# Tuning a minibinder against an ABM domain-containing protein

The target, an ABM domain-containing protein from Actinomycetota: MFIQVVQGRVSDEEGLRRCMDRWAEELQPGATGFLGSTRGMSDDGTFIVVARFESEEAARRNSERPEQGAWWAETERCFEGPVSFMDCPEVTEWLGGGSDDAGFVQIMEGHTSDAARMREVLTQAGDQVHQLRPEIVGGTLATDDGGGYVETVYFTSEAEARAHEKIEIPDDLRSLFEEEGRLMGEVSYFDLHEPMLVTARRN

The starting binder, 70 residues long: MFFIILSFALFVNNPEAREEFREYFRERYGDPSDEDIRDFFFDPEVAGDPEFQEFFYSLRRRLRRERRER

The predicted pose of the binder on its target:
Amino acid sequence: MFIQVVQGRVSDEEGLRRCMDRWAEELQPGATGFLGSTRGMSDDGTFIVVARFESEEAARRNSERPEQGAWWAETERCFEGPVSFMDCPEVTEWLGGGSDDAGFVQIMEGHTSDAARMREVLTQAGDQVHQLRPEIVGGTLATDDGGGYVETVYFTSEAEARAHEKIEIPDDLRSLFEEEGRLMGEVSYFDLHEPMLVTARRN
Amino acid sequence: MFFIILSFALFVNNPEAREEFREYFRERYGDPSDEDIRDFFFDPEVAGDPEFQEFFYSLRRRLRRERRER
Repeated sequence: MFIQVVQGRVSDEEGLRRCMDRWAEELQPGATGFLGSTRGMSDDGTFIVVARFESEEAARRNSERPEQGAWWAETERCFEGPVSFMDCPEVTEWLGGGSDDAGFVQIMEGHTSDAARMREVLTQAGDQVHQLRPEIVGGTLATDDGGGYVETVYFTSEAEARAHEKIEIPDDLRSLFEEEGRLMGEVSYFDLHEPMLVTARRN
Repeated sequence: MFFIILSFALFVNNPEAREEFREYFRERYGDPSDEDIRDFFFDPEVAGDPEFQEFFYSLRRRLRRERRER
């Protein structure tokens, strides 16, 4: 699996929604190897797309389509300032990855000195975290070649995510959380209160 | 639960945030050591406190805004 993260500050939110709807209707059918996306607006006006592909080659073929380029040229105008692209060839899924039934998504971005250990901690903690916090229904950790990471966590709702902090944390899970926190470094973090979730249909 | 990881990560990795957390806890829990403050992040009564959650979200928003302006 390959993840591309696209994000930027939005100046034309309505126009962006129209462009995203057009991509889904007109371009998605030809996006061979596209698995789906998680998209949304954060409180500071940043729009984030976590696009999932079967492989880096599938993502590259999609980006090379002339119609994809034409679509992007129009869509780019909805953003104020630069749009960043982050290509993540290493993806670790937690609880089967993303969920189209999520009502809230939290995205965390940063740089780590040990991406392999960060993936191990996530894998070790995942089932226990779900047992303690059933509102956490899945997630992904995507890393690039330079230690950049994007972690996406899927929740049933924001209200449940905040309400369940009163559960006692087992000592071994606490140790994993402390290690994860140190590995994450300075975290940029984005709440998608109304996430737009797509799983690609098989035709 | 990810609020716990994120608040702890901010405490251990950002010196300016660390001072904000010390002031928050000093006002409410006497004069706790940094070791005591680390324990607070994993205490369900503290992590689940709406006042603490609001403090964390407000701090994060301010620091994110300041980083963007730099």

Let's begin with the site. The binder's helix 1 lay across nonpolar target residues, including M108, V153, F177 and M184. Its helices 3 and 4 met the target around R174 and K166, while helix 5 reached the strand carrying target Y189. All the structures and binding effects that follow were predicted by computer, and none was measured in a laboratory. Each variant was made from the best design so far, the incumbent, and compared with it.

## Around target F177

The first variant, I5K+Y57F, was expected to be a weaker binder than the start. Binder I5 had rested against target F177 and E180, and binder Y57 against target R162. The variant could not be placed reliably on the target. A charge beside F177 may have been costly, but the mutations were not separated.

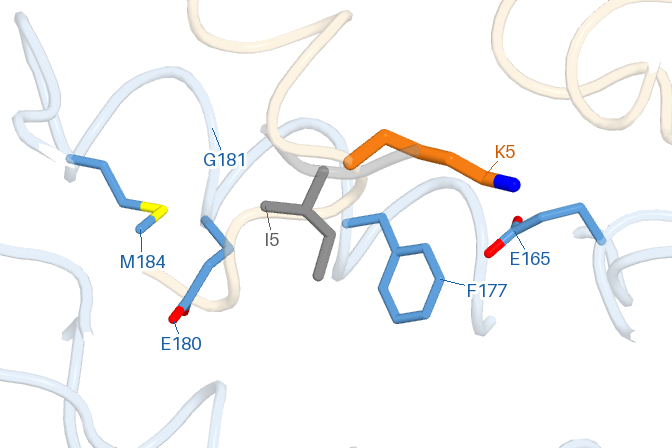
I5K overlaid on the earlier pose near target F177, E180 and M184, with the old side chain gray, the new one orange and target residues blue. Each close-up shows one of several predicted models, with close polar atoms joined by dashes; the discussion ignores those that don't recur across predictions.

F42Y also gave a weaker predicted binder. In helix 3, binder F42 had sat against target R174, F177 and E178. No dependable pose emerged with tyrosine, so we can only infer that the added hydroxyl suited this spot poorly.

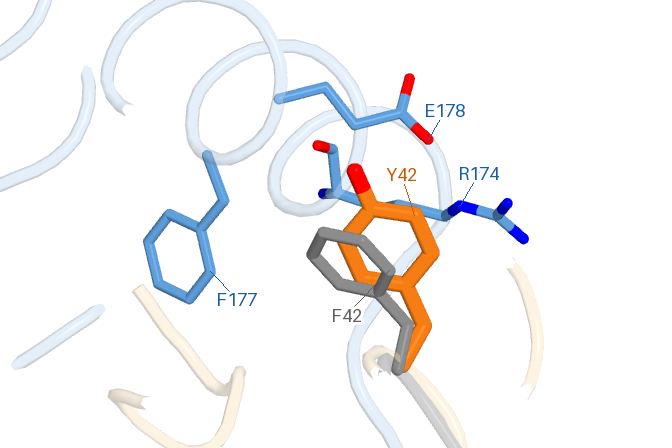
F42Y overlaid on the earlier pose, with target R174, F177 and E178.

I4E+E45L was expected to bind more strongly and became the incumbent. In helix 1, position 4 traded nonpolar contact with target I169 for a salt bridge to target R133, and binder F8 gained contact with target R182. Position 45, in helix 4, had no steady partner before or after. The charge pair was a plausible benefit, though either mutation could have contributed.

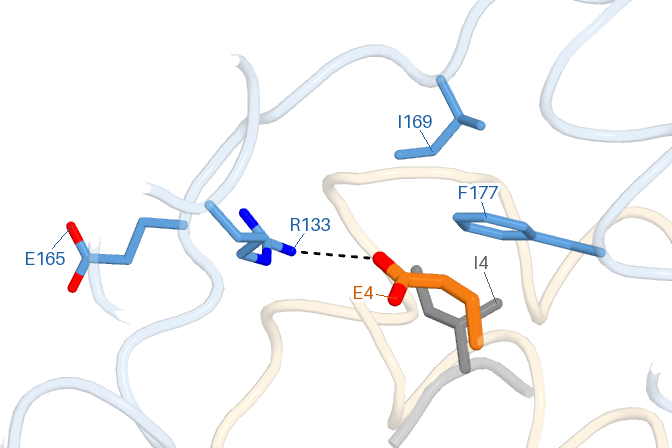
I4E with target R133, I169 and F177.

## The target's Y189 strand and K166 loop

R60H made a stronger predicted binder and was kept. In helix 5, arginine had leaned on target Y189. Histidine preserved that contact, reached target S188 and hydrogen-bonded to the backbone of target V187 and Y189. Its compact polar ring probably matched the strand's edge better than a long, flexible chain.

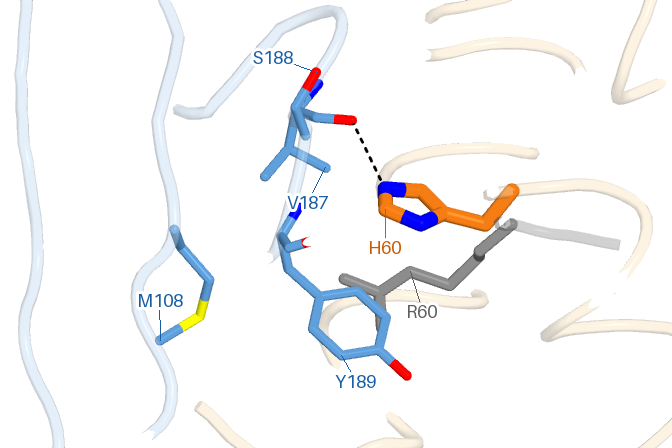
R60H with target V187, S188 and Y189.

With L45E, expected binding weakened, so leucine stayed. In this incumbent, binder L45 rested against target K166, which glutamate only grazed. Several helix 5 contacts also disappeared. Leucine may have helped hold this particular pose by lying along the lysine's hydrocarbon stem.

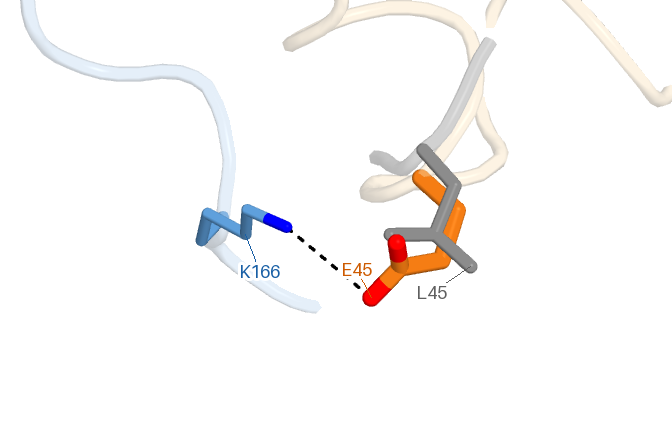
L45E with target K166.

R64E was expected to be a stronger binder and took over. In helix 5, arginine had formed a salt bridge with target D44, touched target S188 and F190, and bonded to the backbone of target Y189. Glutamate stayed against S188 and hydrogen-bonded to it. Elsewhere, binder M1 and N14 gained hydrogen bonds to target Q106 and E186, respectively. Better overall seating may have outweighed the lost salt bridge.

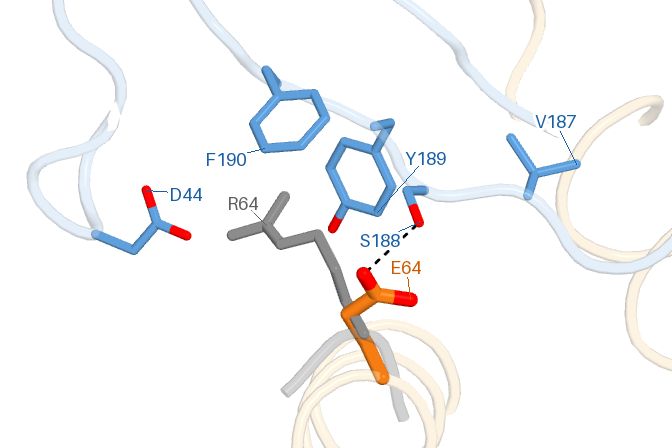
R64E with target D44, S188, Y189 and F190.

## Along the binder's first helix

For I5V+N13Q, the prediction was a far weaker binder. Valine retained contact with target F177 and E180. Binder N13 had hydrogen-bonded to the backbone of target G181 and G185, whereas glutamine, a carbon longer, bonded to that of target R182. Asparagine's reach may have mattered, although its role was not isolated.

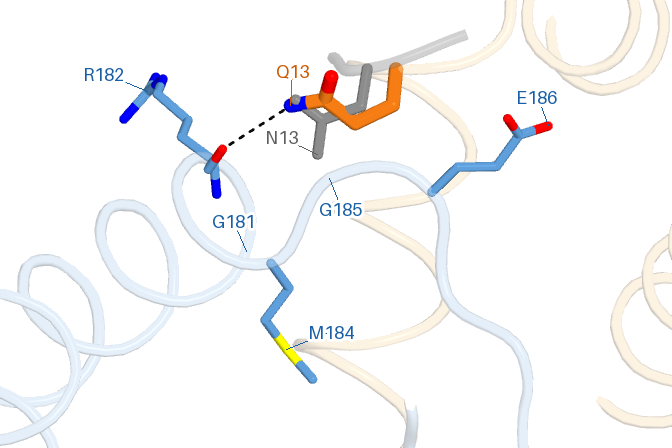
N13Q with target G181, R182 and G185.

F8W was expected to weaken binding. Binder F8 had lain against target E178 and R182. Tryptophan added a hydrogen bond to the E178 backbone but exchanged R182 for target G181, and binder M1 lost its bond to target Q106. The larger ring perhaps nudged the helix out of position.

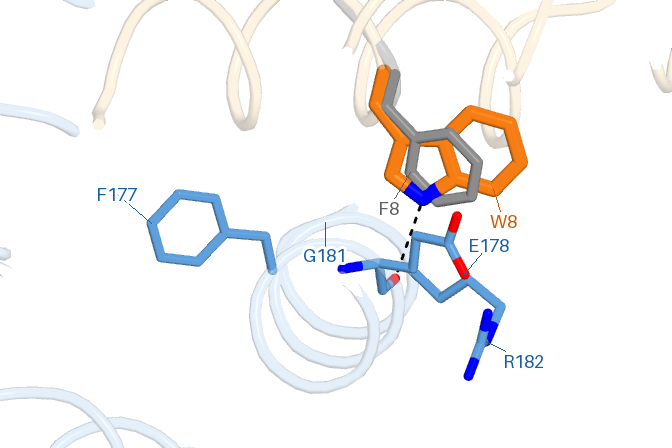
F8W with target E178, G181 and R182.

F2L+L45E yielded a stronger predicted binder, and both mutations were carried forward. Binder F2 had touched target V129, R133, I136, I169 and F177. Leucine settled instead against target M108, V153 and F155, a nonpolar strand surface suited to a branched hydrocarbon. Binder E45 now formed a salt bridge with target K166. Recall that L45E alone had been unfavorable. That points toward F2L, but the incumbent had since changed, and the glutamate behaved differently here.

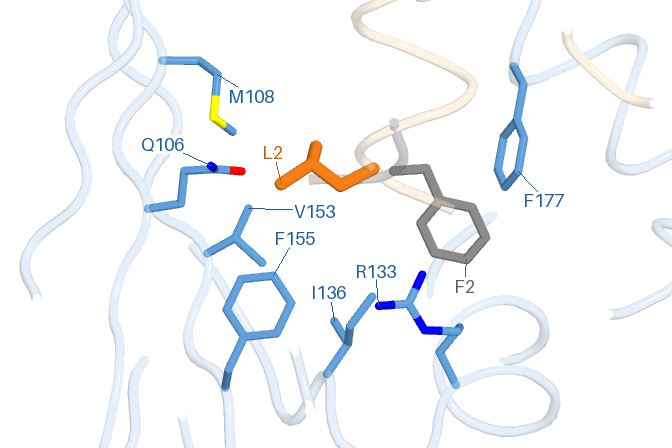
F2L with target M108, R133, I136, V153 and F155.

I5V+Q53R was expected to bind about as well as the incumbent, which stayed. Valine again met target F177 and E180, while arginine, in helix 5, preserved glutamine's hydrogen bond to target H164. Both replacements seemed to do much the same job as the originals.

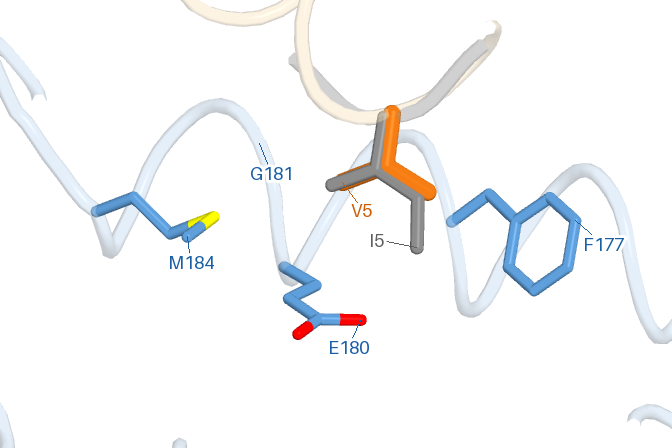
I5V with target F177, E180 and M184.

I5V+R38I came out as a weaker predicted binder. Position 5 kept its partners. In helix 3, binder R38 had sat near the like charge of target R182. Isoleucine removed that pairing but only brushed target R174 and E178, and binder N14 lost its bond to target E186. Relieving an apparent repulsion brought no net benefit in this pair.

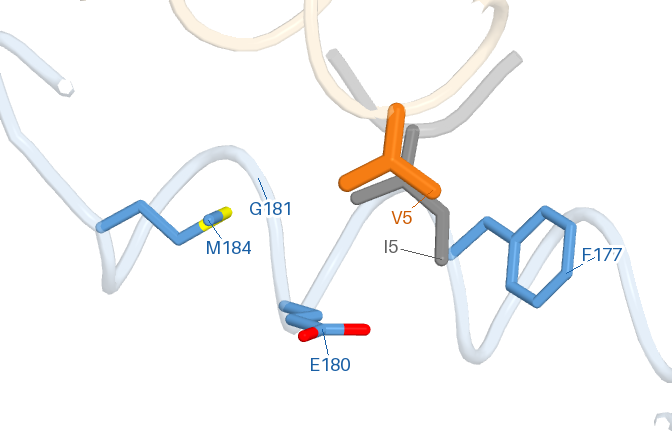
I5V with target F177, E180, G181 and M184.

E4W was expected to be a much weaker binder. By now, binder E4 lay against target I169, without its earlier salt bridge. Tryptophan touched target R133, I169 and F177, while binder M1 lost contact with R133. The bulky ring may have competed with the binder's own N-terminus for space.

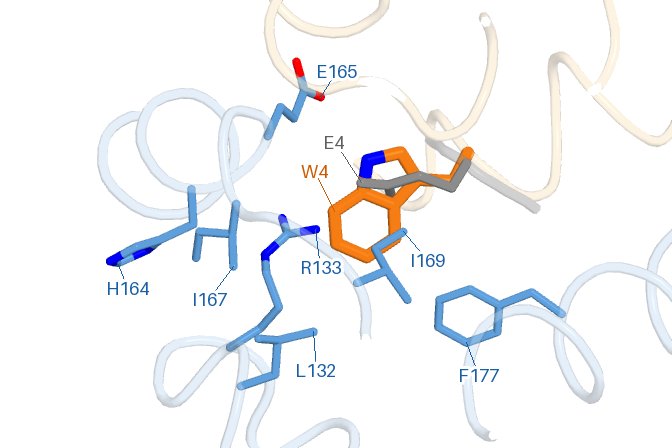
E4W with target R133, I169 and F177.

## The charged rim and the surface near target G181

R38I+Q53R lowered the expected binding strength. Isoleucine again made only glancing contact, and binder position 53 exchanged its hydrogen bond to target H164 for a salt bridge with target E165. Binder I5, P44 and E45 each lost some packing, which the new charge pair apparently did not repay.

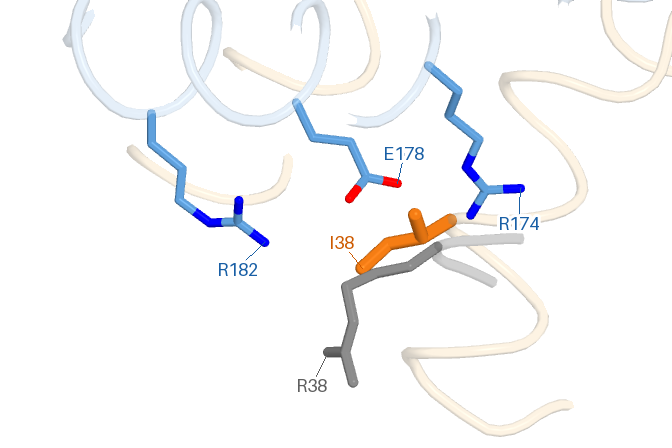
R38I with target R174, E178 and R182.

A far weaker binder was predicted for E4D+R68E. Aspartate left target I169, touched target F177 and formed a salt bridge with target R133. In helix 5, binder R68 had paired with target D44. Glutamate paired with target R9 instead, but placed its negative charge near D44. That repulsion, the shorter reach at position 4, or both could have been responsible.

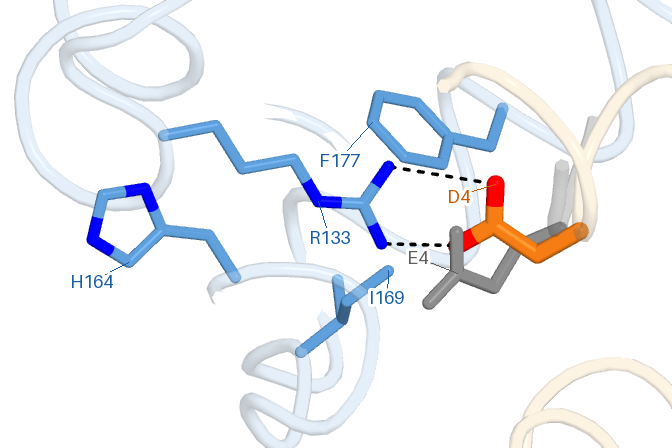
E4D with target R133, I169 and F177.

F3Y+P44E was likewise expected to bind far more weakly. Tyrosine made fuller contact with target H164, which binder F3 had only skimmed. Glutamate kept proline's contacts with target K166, I167 and E168, but brought a like charge close to E168. Repulsion or the loss of proline's rigidity in helix 4 may have hurt, though tyrosine could not be ruled out.

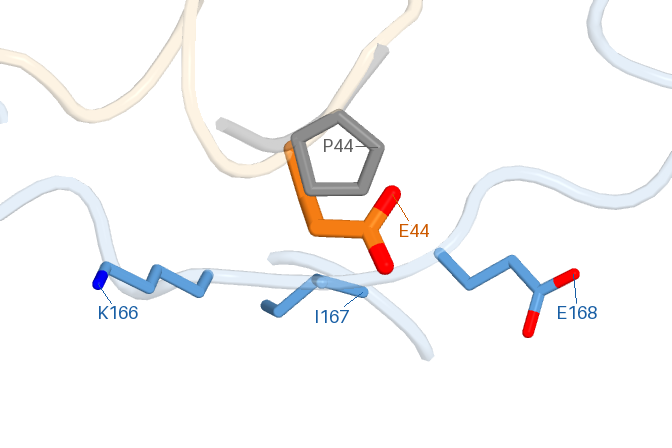
P44E with target K166, I167 and E168.

R38I on its own gave a weaker predicted binder, suggesting that it contributed to both earlier paired results. Once more, isoleucine removed the charge near target R182 and scarcely reached target R174 and E178. Binder E4, N14 and R67 lost contacts elsewhere, but the local contacts did not explain the preference for arginine.

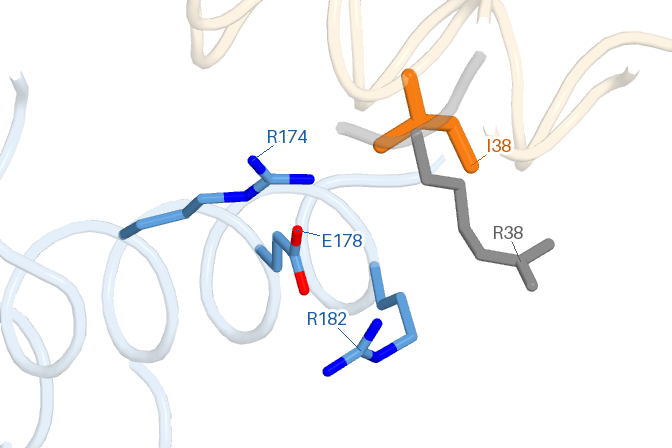
R38I beside target R174, E178 and R182.

A9K+Y57V was expected to be a much weaker binder. In helix 1, binder A9 had fitted against target G181, while in helix 5, binder Y57 had rested on target Y189. The variant had no trustworthy pose. Lysine probably lacked room where alanine met glycine, and valine may have been too short to replace the aromatic contact.

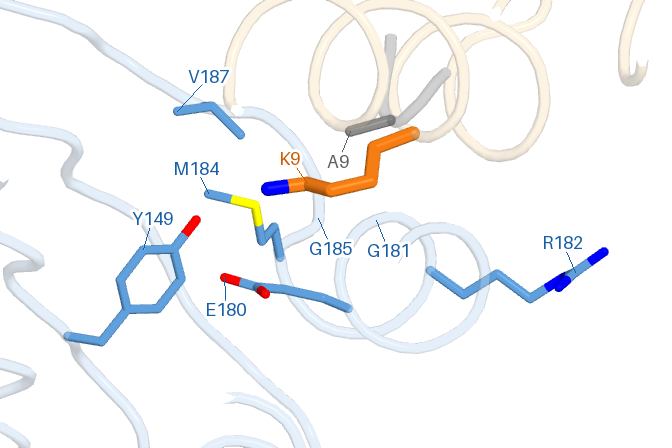
A9K overlaid on the earlier pose, with target E180, G181, M184 and G185.

## The whole interface

The best design was the incumbent established by F2L+L45E: MLFEILSFALFVNNPEAREEFREYFRERYGDPSDEDIRDFFFDPEVAGDPEFQEFFYSLHRRLERERRER

It differed from the start by F2L+I4E+R60H+R64E, with position 45 back at its original glutamate. It was expected to be a far stronger binder than the start, and its interface was modelled with confidence.

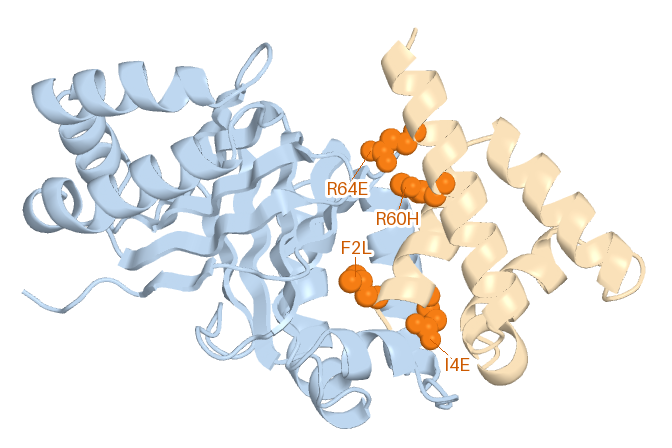
The final complex, with the target pale blue, the binder pale orange and side chains that differ from the start as orange spheres.

So what did this target want? The predictions favored a nonpolar center, with binder L2 against target M108, V153 and F155, and binder M1, I5 and F42 around target F177. Along the same target helix, they favored keeping the binder's phenylalanine at 8, small alanine at 9 and backbone-bonding asparagine at 13, although the evidence for 2, 9 and 13 came from paired mutations.

Around that center, they favored histidine at binder position 60 and glutamate at 64 for hydrogen bonds to the target's V187 and S188. The preferred binder also had glutamate at 4, arginine at 38, proline at 44 and tyrosine at 57, with its D39, E45, R67 and R68 facing opposite charges on the target.

The predictions argued against tryptophan at binder position 4 or 8, tyrosine at 42 and isoleucine at 38. More tentatively, they discouraged lysine at 5 or 9 and acidic side chains at 44 or 68, beside the target's own acids. A new hydrogen bond or salt bridge was not enough by itself to make a stronger predicted binder.